Engineer: The target is a flavodoxin-like domain-containing protein from Bacillota: MKGLIVYSSLSGNTRKVAEAIAEVAEDGELISVKEFQPSMRVNFDLFYVGYWVDKGDCDAASLHMLEQLKDCKIILFGTLGAAECTDYYDRVKASVEAHAAHCHILGHFLCQGAVSEAVIERYRRMAAEHPEDEHRRQQLANYENGKSHPDEQDLANARAFVKAIG

The starting binder is a nanobody, numbered sequentially along its chain: QVQLQESGGGLVQPGGSLRLSCAASGSISLSNEAGWYRQAPGKQRELVAAISDDWPPSYADSVKGRFTISRDNAKNTVYLQMNSLKPEDTAVYYCTAYSRSLNKDYWGQGTQVTVSS

Here is the predicted structure of the unmutated complex.
């Protein structure tokens, strides 16, 4: 099965996952979503579409690409700032899959990715301004712990996910 | 131009209820993080409630069990249901939003809530 791995990445998180998938995707080609042209559809049997989470959903560039993949077989993968929580990850997956209802979805993978230092600094300021607010401390801890993600285990999980689909 | 617009404030008796609404103008999203702060005269501004896409809602201890934050992303609106109101809840209530991708905070103009017999 000839596959195209297409990713949208804000800060490199989704690119790392896309590169890991490309290592195990048989006959896979890897491109940025900026390089995708609709005419490429005829050359591939399977599309791996990589997104970053924006506002609890896939980013706008990924959304636009999904709209162009009617009746195509796809595998979805994405990165988001939160540590894995089955409820939130499930909600994100459902939202993104709703945009791809016209596709044949073979699987969907999510893992944590790092947010920018500027975003972490904003959460540091909020925590310092409101030291009694447990919510702010928990948010800060999440994003600080997330600086190493996607880590080697996340990438190994992405490779295993792709191999399990076949 | 007003980017966040609060409504629903007013005068209410102790034990009463009010529902605050905050509508964002088209370019601002309430999907990442939205919240309510309040400021009484002569006091520091304090967080009342916050809701985010990736974290459960949080509340100030003084309002837990009485106030509920909720969000309607389709209407680009966040709400604060305030029940069992006390005179201590009297303040100007400000809606806030944070866009993570832009790393930008937005603030509304405020709406007055007065709890008095």
């Amino acid at each position: 099965m000839k596959g195209l791995i297409v990713y949208s990445s804000l800060s490199g998180n989704t690119r790392k996952v896309a590169e890991a998938i490309a290592e195990v995707a048989e006959d896979g080609e890897l491109i940025s979503v900026k390089e995708f042209q609709p005419s490429m559809r005829v050359n591939f049997d399977l599309f791996y579409v990589g997104y970053w989470v924006d506002k609890g959903d896939c980013d706008a560039a990924s959304l636009h690409m999904l709209e162009q993949l009617k009746d195509c077989k796809i595998i979805l993968f994405g990165t988001l700032g939160a540590a894995e929580c089955t409820d939130y990850y499930d909600r994100v997956k459902a939202s993104v899959e709703a945009h791809a209802a016209h596709c044949h979805i073979l699987g969907h993978f999510l893992c944590q990715g790092a947010v920018s230092e500027a975003v972490i600094e904003r959460y540091r300021r909020m925590a310092a301004e409101h030291p009694e607010d447990e919510h702010r401390r928990q948010q800060l801890a999440n994003y600080e712990n997330g600086k190493s993600h996607p880590d080697e285990q996340d990438l190994a999980n992405a490779r295993a996910f792709v191999k399990a689909i076949g | 131009q007003v980017q966040l617009q609060e409504s629903g404030g007013g005068l209410v008796q102790p034990g009463g209820s009010l529902r605050l609404s905050c509508a964002a103008s088209g370019s601002i999203s309430l999907s990442n993080e939205a919240g309510w702060y309040r400021q009484a005269p002569g006091k520091q501004r304090e967080l009342v409630a916050a809701i985010s896409d990736d974290w459960p809602p949080s509340y100030a201890d003084s309002v837990k069990g009485r106030f509920t934050i909720s969000r309607d992303n389709a209407k680009n609106t966040v709400y604060l249901q305030m029940n069992s109101l006390k005179p201590e809840d009297t303040a100007v209530y400000y809606c806030t939003a944070y866009s993570r991708s832009l790393n930008k905070d937005y603030w509304g103009q405020g709406t007055q809530v007065t709890v008095s017999s």

Analyst: Every structure and effect on binding described here is computed, not measured.

Engineer: The first candidate is S52T+D53N+W55Y, in the binder's CDR2 loop. S52 grazes target Q139, D53 rests on target Y88, and W55 lies against target H135, Q138 and N142. What happens?

Analyst: It gives a predicted gain and becomes the baseline. The pose shifts, and N53 hydrogen-bonds to the target backbone at V53, K55 and G56. Y55 sits among target A82, H135, Q139 and N142, its backbone bonding to Y88, while binder D54 reaches the backbone of target G81. The loop probably fits better, though no single change can be credited.

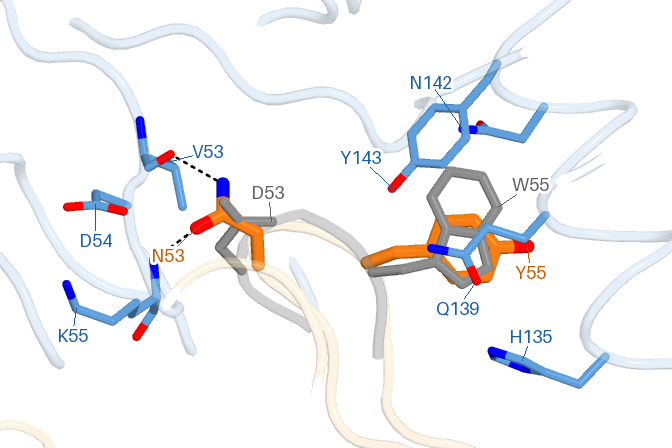
W55Y and D53N near target V53, K55 and H135, with the old binder overlaid on the new pose, old side chains gray, new ones orange and target residues blue. Each close-up shows one of several predicted models, with close polar atoms joined by dashes; the text counts only contacts that most of the models share.

Engineer: What about Y55H+R100I? Y55 has those contacts, and R100, in CDR3, leans on target V119.

Analyst: Predicted affinity is lower, so the baseline stays. I100 still meets target V119. H55 gains a hydrogen bond to target Q139 but loses H135, and binder D54 loses its bond to target Y143. The smaller ring may fill the site less well.

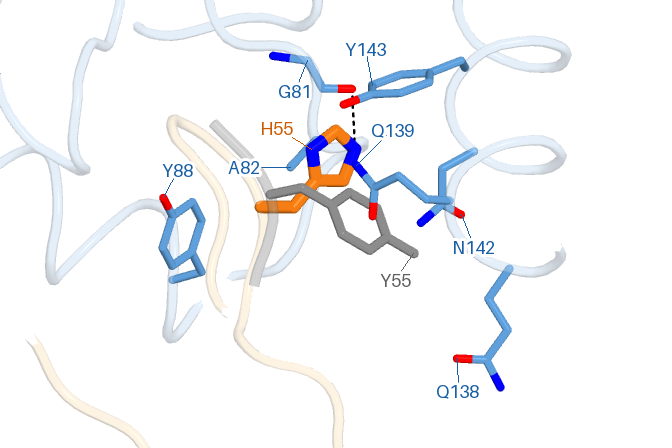
Y55H among target A82, Y88, Q139 and N142.

Engineer: And S31P+E33Q+D105Y? S31 touches target K55. E33 bonds to target Y123 and forms salt bridges with R122 and R136, while D105 pairs with target R122 and R125.

Analyst: That scores far below the baseline, with no reliable placement of the binder. Removing two acids facing arginines is a plausible cause, though proline could also distort CDR1.

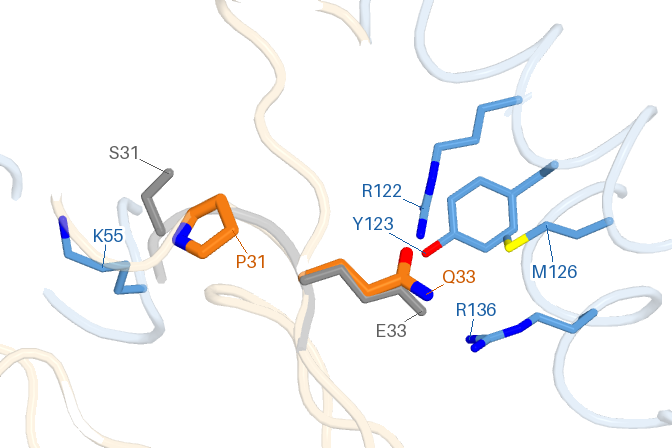
E33Q and S31P overlaid on the earlier pose, near target K55, R122, Y123 and R136.

Engineer: Next is S31T+D54N. S31 touches target K55. Binder D54 nestles against target V53 and L80 and hydrogen-bonds to G81, A82 and Y143.

Analyst: The modelled interaction gets much weaker. T31 bonds to the backbone of target K55, but N54 moves over to target Y88 and Q139, and binder N53 and Y55 each lose a hydrogen bond. Asparagine swaps a hydrogen-bond acceptor for a donor, which may unseat the loop.

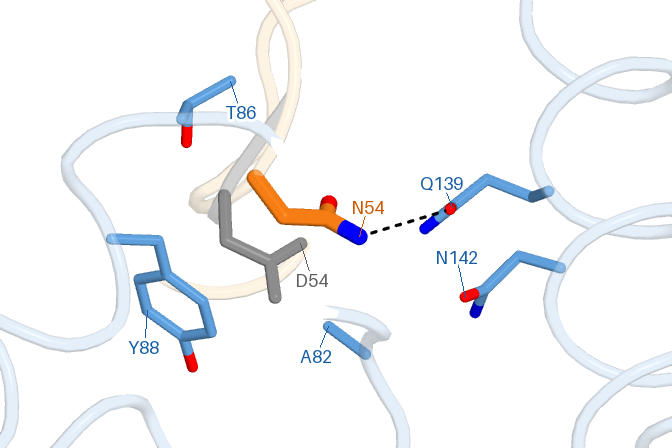
D54N near target Y88 and Q139, with the old binder overlaid on the new pose.

Engineer: How does S29G+S31R fare? Both serines touch target K55, S29 only faintly.

Analyst: It brings a large predicted loss. G29 has no lasting contact, R31 stays against target K55, and the pose shifts, costing N53 its bonds to target V53 and G56. Placing arginine beside lysine may cause charge repulsion.

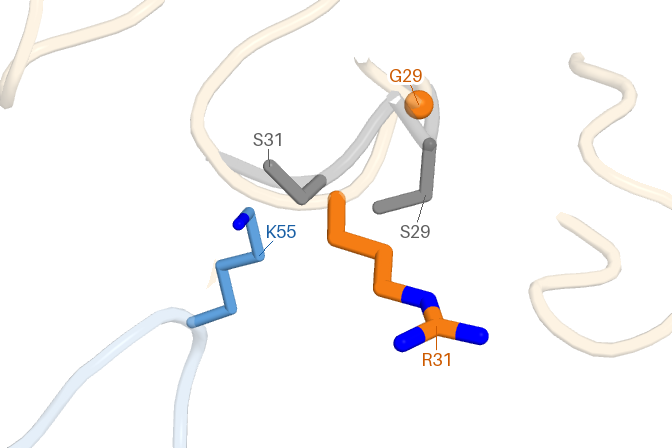
S31R and S29G near target K55, with the old binder overlaid on the new pose.

Engineer: What about Y98W+R100A, in CDR3? Y98 lies against target R122, and R100 against target V119.

Analyst: Predicted affinity is higher, and both changes join the baseline. W98 covers target V119 and R122, while A100 only brushes V119. The P56 backbone gains a bond to target H135, although E33 loses its salt bridge to target R122. The broader ring plausibly takes over the packing that R100 supplied.

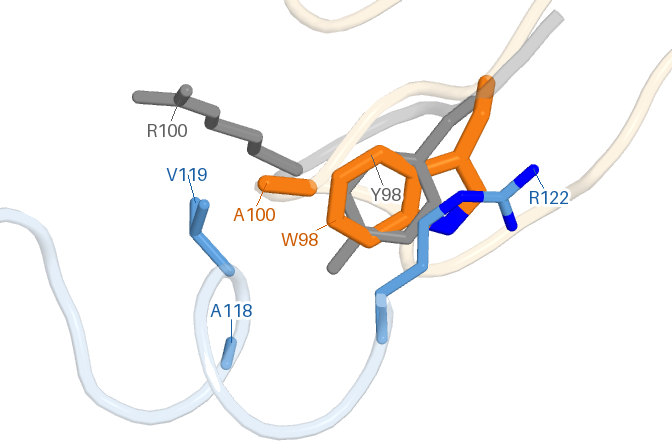
Y98W and R100A beside target A118, V119 and R122.

Engineer: Then L30Y+T52G+P56L? L30 grazes target K55, and T52 grazes target Y123, Q139 and Y143. P56 rests on target Y88 and has that bond to H135.

Analyst: It is far less likely to bind, by the model, and no dependable pose emerges. Adding glycine while removing proline may leave CDR2 too flexible.

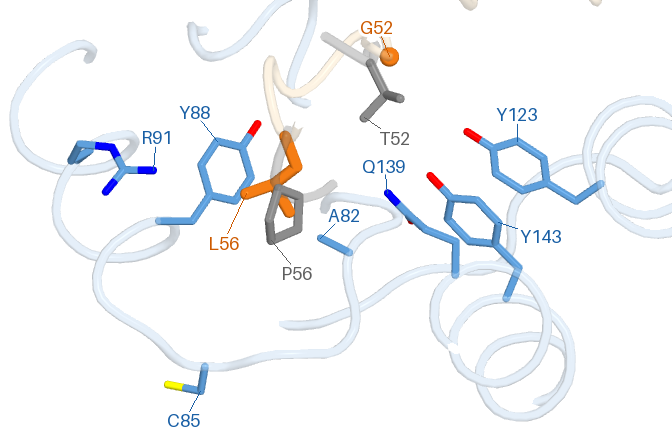
P56L and T52G with target Y88, Y123 and Q139.

Engineer: Consider L30F+N32R+E33T. L30 lightly touches target K55, as N32 does target V119 and Y123. E33 bonds to target Y123 and pairs with R136.

Analyst: Predicted affinity falls sharply, and the pose is uncertain. Losing an acid and adding a positive charge probably suits this arginine-rich surface poorly.

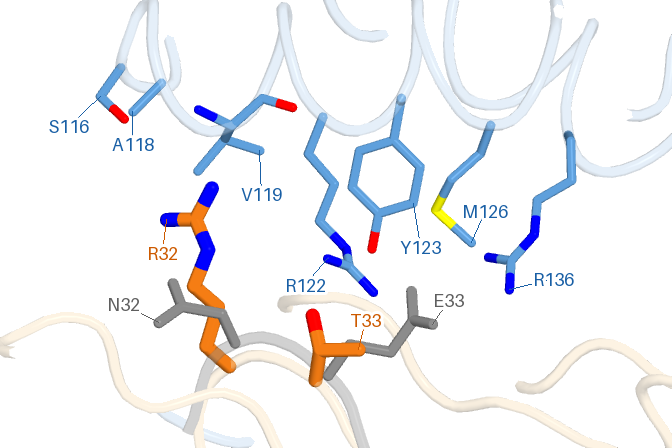
E33T and N32R overlaid on the earlier pose, near target V119, R122, Y123 and R136.

Engineer: And N32Q+P56Q+D105N? N32 skims target V119 and Y123, P56 meets target Y88 and H135, and D105 pairs with target R122.

Analyst: This scores far below the baseline. There is no trustworthy pose to explain why, but losing proline's rigidity and the aspartate's charge could both matter.

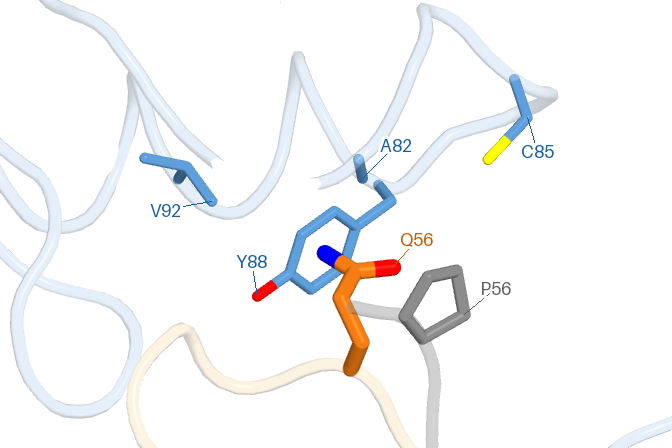
P56Q overlaid on the earlier pose, near target A82, C85 and Y88.

Engineer: Next is S29D+L30P+Y55R. S29 and L30 brush target K55, and Y55 contacts target A82, Y88, H135, Q139 and N142.

Analyst: The predicted loss is large. D29 still only brushes target K55, and P30 has no stable contact. R55 reaches target Y143 but gives up H135 and N142, and N53 loses its bond to target V53. Arginine may replace the ring poorly, or proline may bend CDR1 unfavorably.

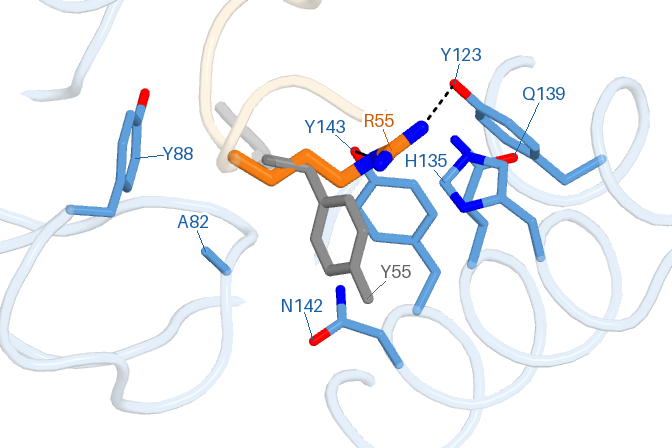
Y55R among target A82, H135, Q139, N142 and Y143.

Engineer: What of S29G+T52K+D105N? S29 grazes target K55, T52 grazes target Y123, Q139 and Y143, and D105 pairs with target R122.

Analyst: The modelled interaction weakens greatly. The pose shifts, none of the new residues keeps a steady hold on the target, and N53 again loses its bond to target V53. The missing salt bridge may contribute, as may fitting a long, charged lysine into threonine's place.

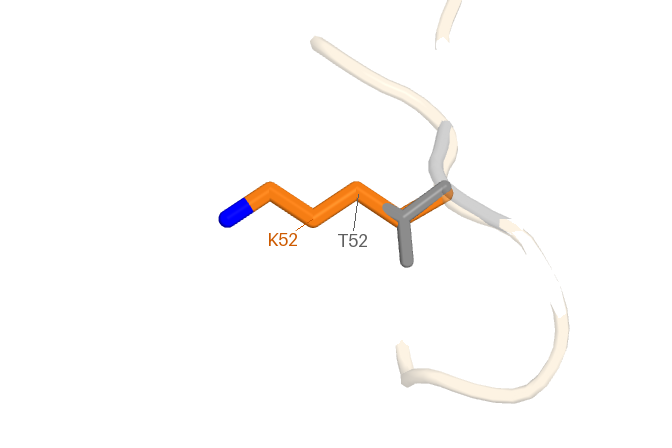
T52K, with the old binder overlaid on the new pose and no target residue near enough to draw.

Engineer: How about L30W+Y55L+P56Y? L30 skims target K55, Y55 lies among target A82, H135, Q139 and N142, and P56 meets target Y88 and H135.

Analyst: By the model, binding is much less likely, and the binder cannot be placed with confidence. Replacing neighboring tyrosine and proline residues may reshape the CDR2 turn.

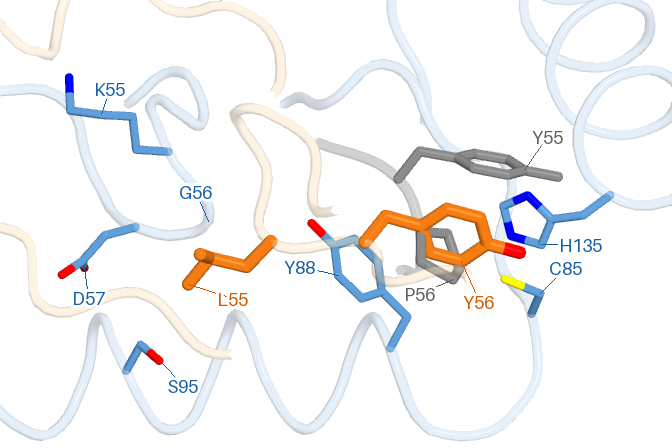
Y55L and P56Y overlaid on the earlier pose, near target K55, Y88 and H135.

Engineer: Then N32F+D54W+W98D? N32 brushes target V119 and Y123, binder D54 bonds to target G81, A82 and Y143, and W98 covers target V119 and R122.

Analyst: Predicted affinity is far lower. F32 meets target V119 and R122, W54 lies against target G81, V115, V119 and Y143, and D98 forms salt bridges with target R122 and R136. However, CDR2 loses hydrogen bonds to target V53, G81, Y88, H135 and Y143. The new contacts apparently cannot make up for that network.

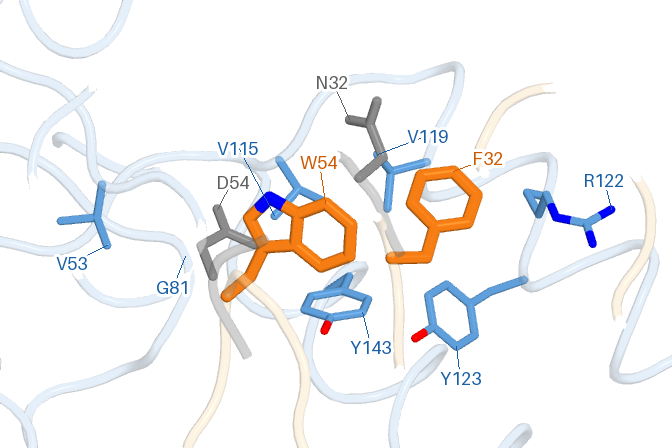
D54W and N32F with target G81, V115, V119, R122 and Y143.

Engineer: And S29W+P56F? S29 just reaches target K55, while P56 contacts target Y88 and H135.

Analyst: It is a large predicted loss, with no reliable pose to interpret. Either bulky ring might be hard to accommodate, and the turn may depend on proline.

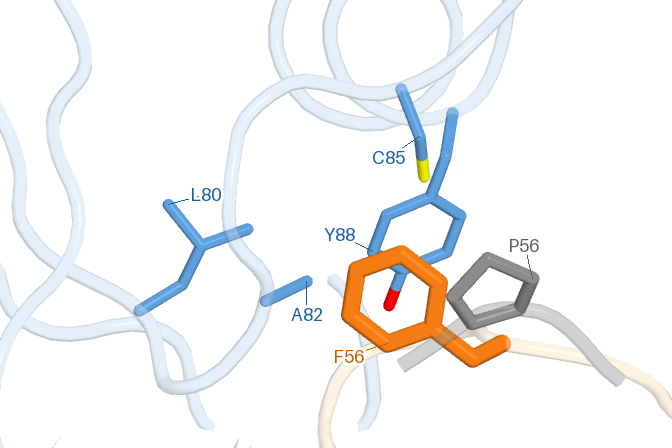
P56F overlaid on the earlier pose, near target L80, A82 and Y88.

Engineer: What about N53G+Y55R+D105V? N53 bonds to the target backbone at V53, K55 and G56, Y55 sits by target H135 and N142, and D105 pairs with target R122.

Analyst: It scores far below the baseline, and its placement is unresolved. A hydrogen-bonding amide, an aromatic ring and an acid disappear together, so any of them could be responsible.

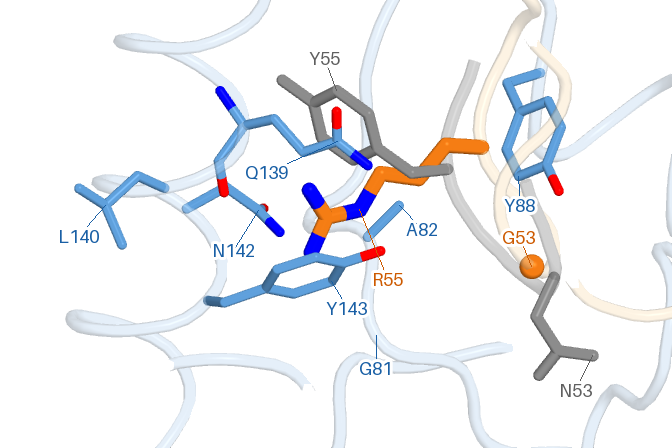
Y55R and N53G overlaid on the earlier pose, near target A82, Y88, Q139 and N142.

Engineer: Next is I28V+S31A+N32Y. I28 has no lasting target contact, S31 touches target K55, and N32 brushes target V119 and Y123.

Analyst: The modelled interaction gets stronger, making this the baseline. Y32 settles against target V119 and Y123, and T52 gains a hydrogen bond to target Q139. V28 still has no stable contact, and A31 only grazes target K55. The added aromatic packing is the likeliest reason, though it is not isolated. Unlike F32 earlier, this ring comes with binder D54 and W98 intact.

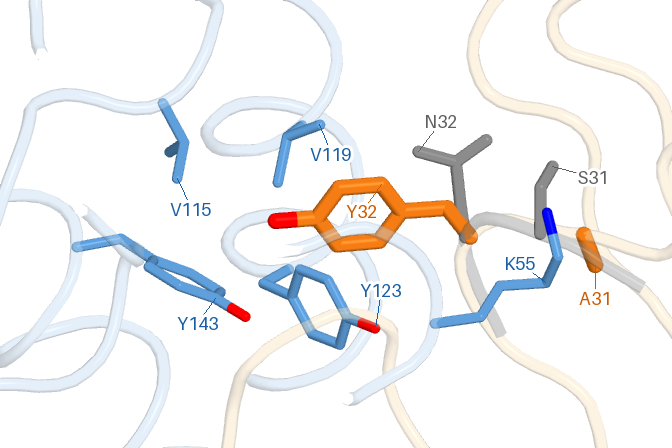
N32Y and S31A with target K55, V119 and Y123.

Engineer: And D54S+P56A? Binder D54 lies against target V53 and L80 and bonds to G81, A82 and Y143. P56 rests on target Y88 and bonds to H135.

Analyst: Predicted affinity drops steeply. S54 keeps those contacts except the bond to target Y143, A56 keeps target Y88 but loses H135, and T52 loses its bond to target Q139. Serine may be too short to complete the network, and alanine may loosen the turn.

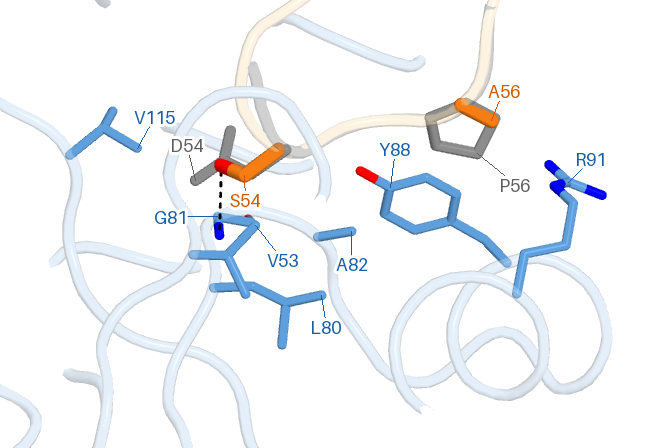
D54S and P56A with target V53, L80, G81, A82 and Y88.

Engineer: Which design is best overall?

Analyst: The one carrying I28V+S31A+N32Y+S52T+D53N+W55Y+Y98W+R100A, which has a confidently modelled interface and far higher predicted affinity than the start: QVQLQESGGGLVQPGGSLRLSCAASGSVSLAYEAGWYRQAPGKQRELVAAITNDYPPSYADSVKGRFTISRDNAKNTVYLQMNSLKPEDTAVYYCTAWSASLNKDYWGQGTQVTVSS

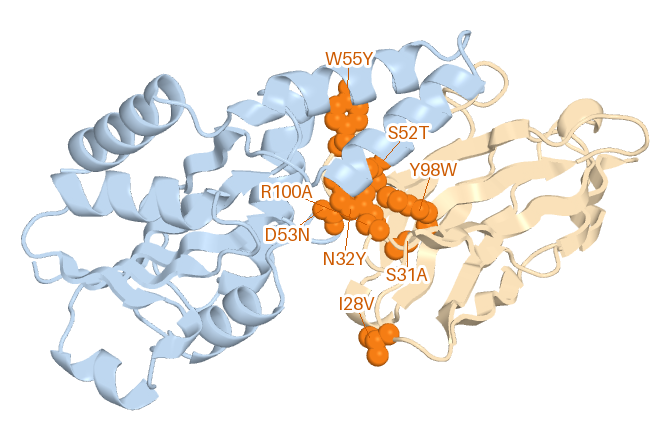
The final complex, with the target pale blue, the binder pale orange and side chains that differ from the start as orange spheres.

Engineer: So what does this target want from a binder?

Analyst: The predictions favor a closely fitted CDR2. Compact polar side chains supply hydrogen bonds: T52 to target Q139, N53 to the target backbone around K55, and binder D54 to target G81 and Y143. An aromatic Y55 lies against the target's H135 to N142 stretch, and a rigid P56 rests on target Y88. Binder framework residues R71 and N73 also hold target K55.

On the target helix bearing V119, R122 and Y123, they favor aromatic rings at binder positions 32 and 98, with alanine sufficient at 100 alongside W98. Binder acids E33 and D105 complement target R136 and R122.

The predictions disfavor candidates that remove those acids, replace binder D54 or P56, or put positive charges at binder positions 31, 32, 52 or 55. Since changes always come in combination, each of these preferences is an inference, but extra contacts seem a poor trade for the CDR2 hydrogen bonds.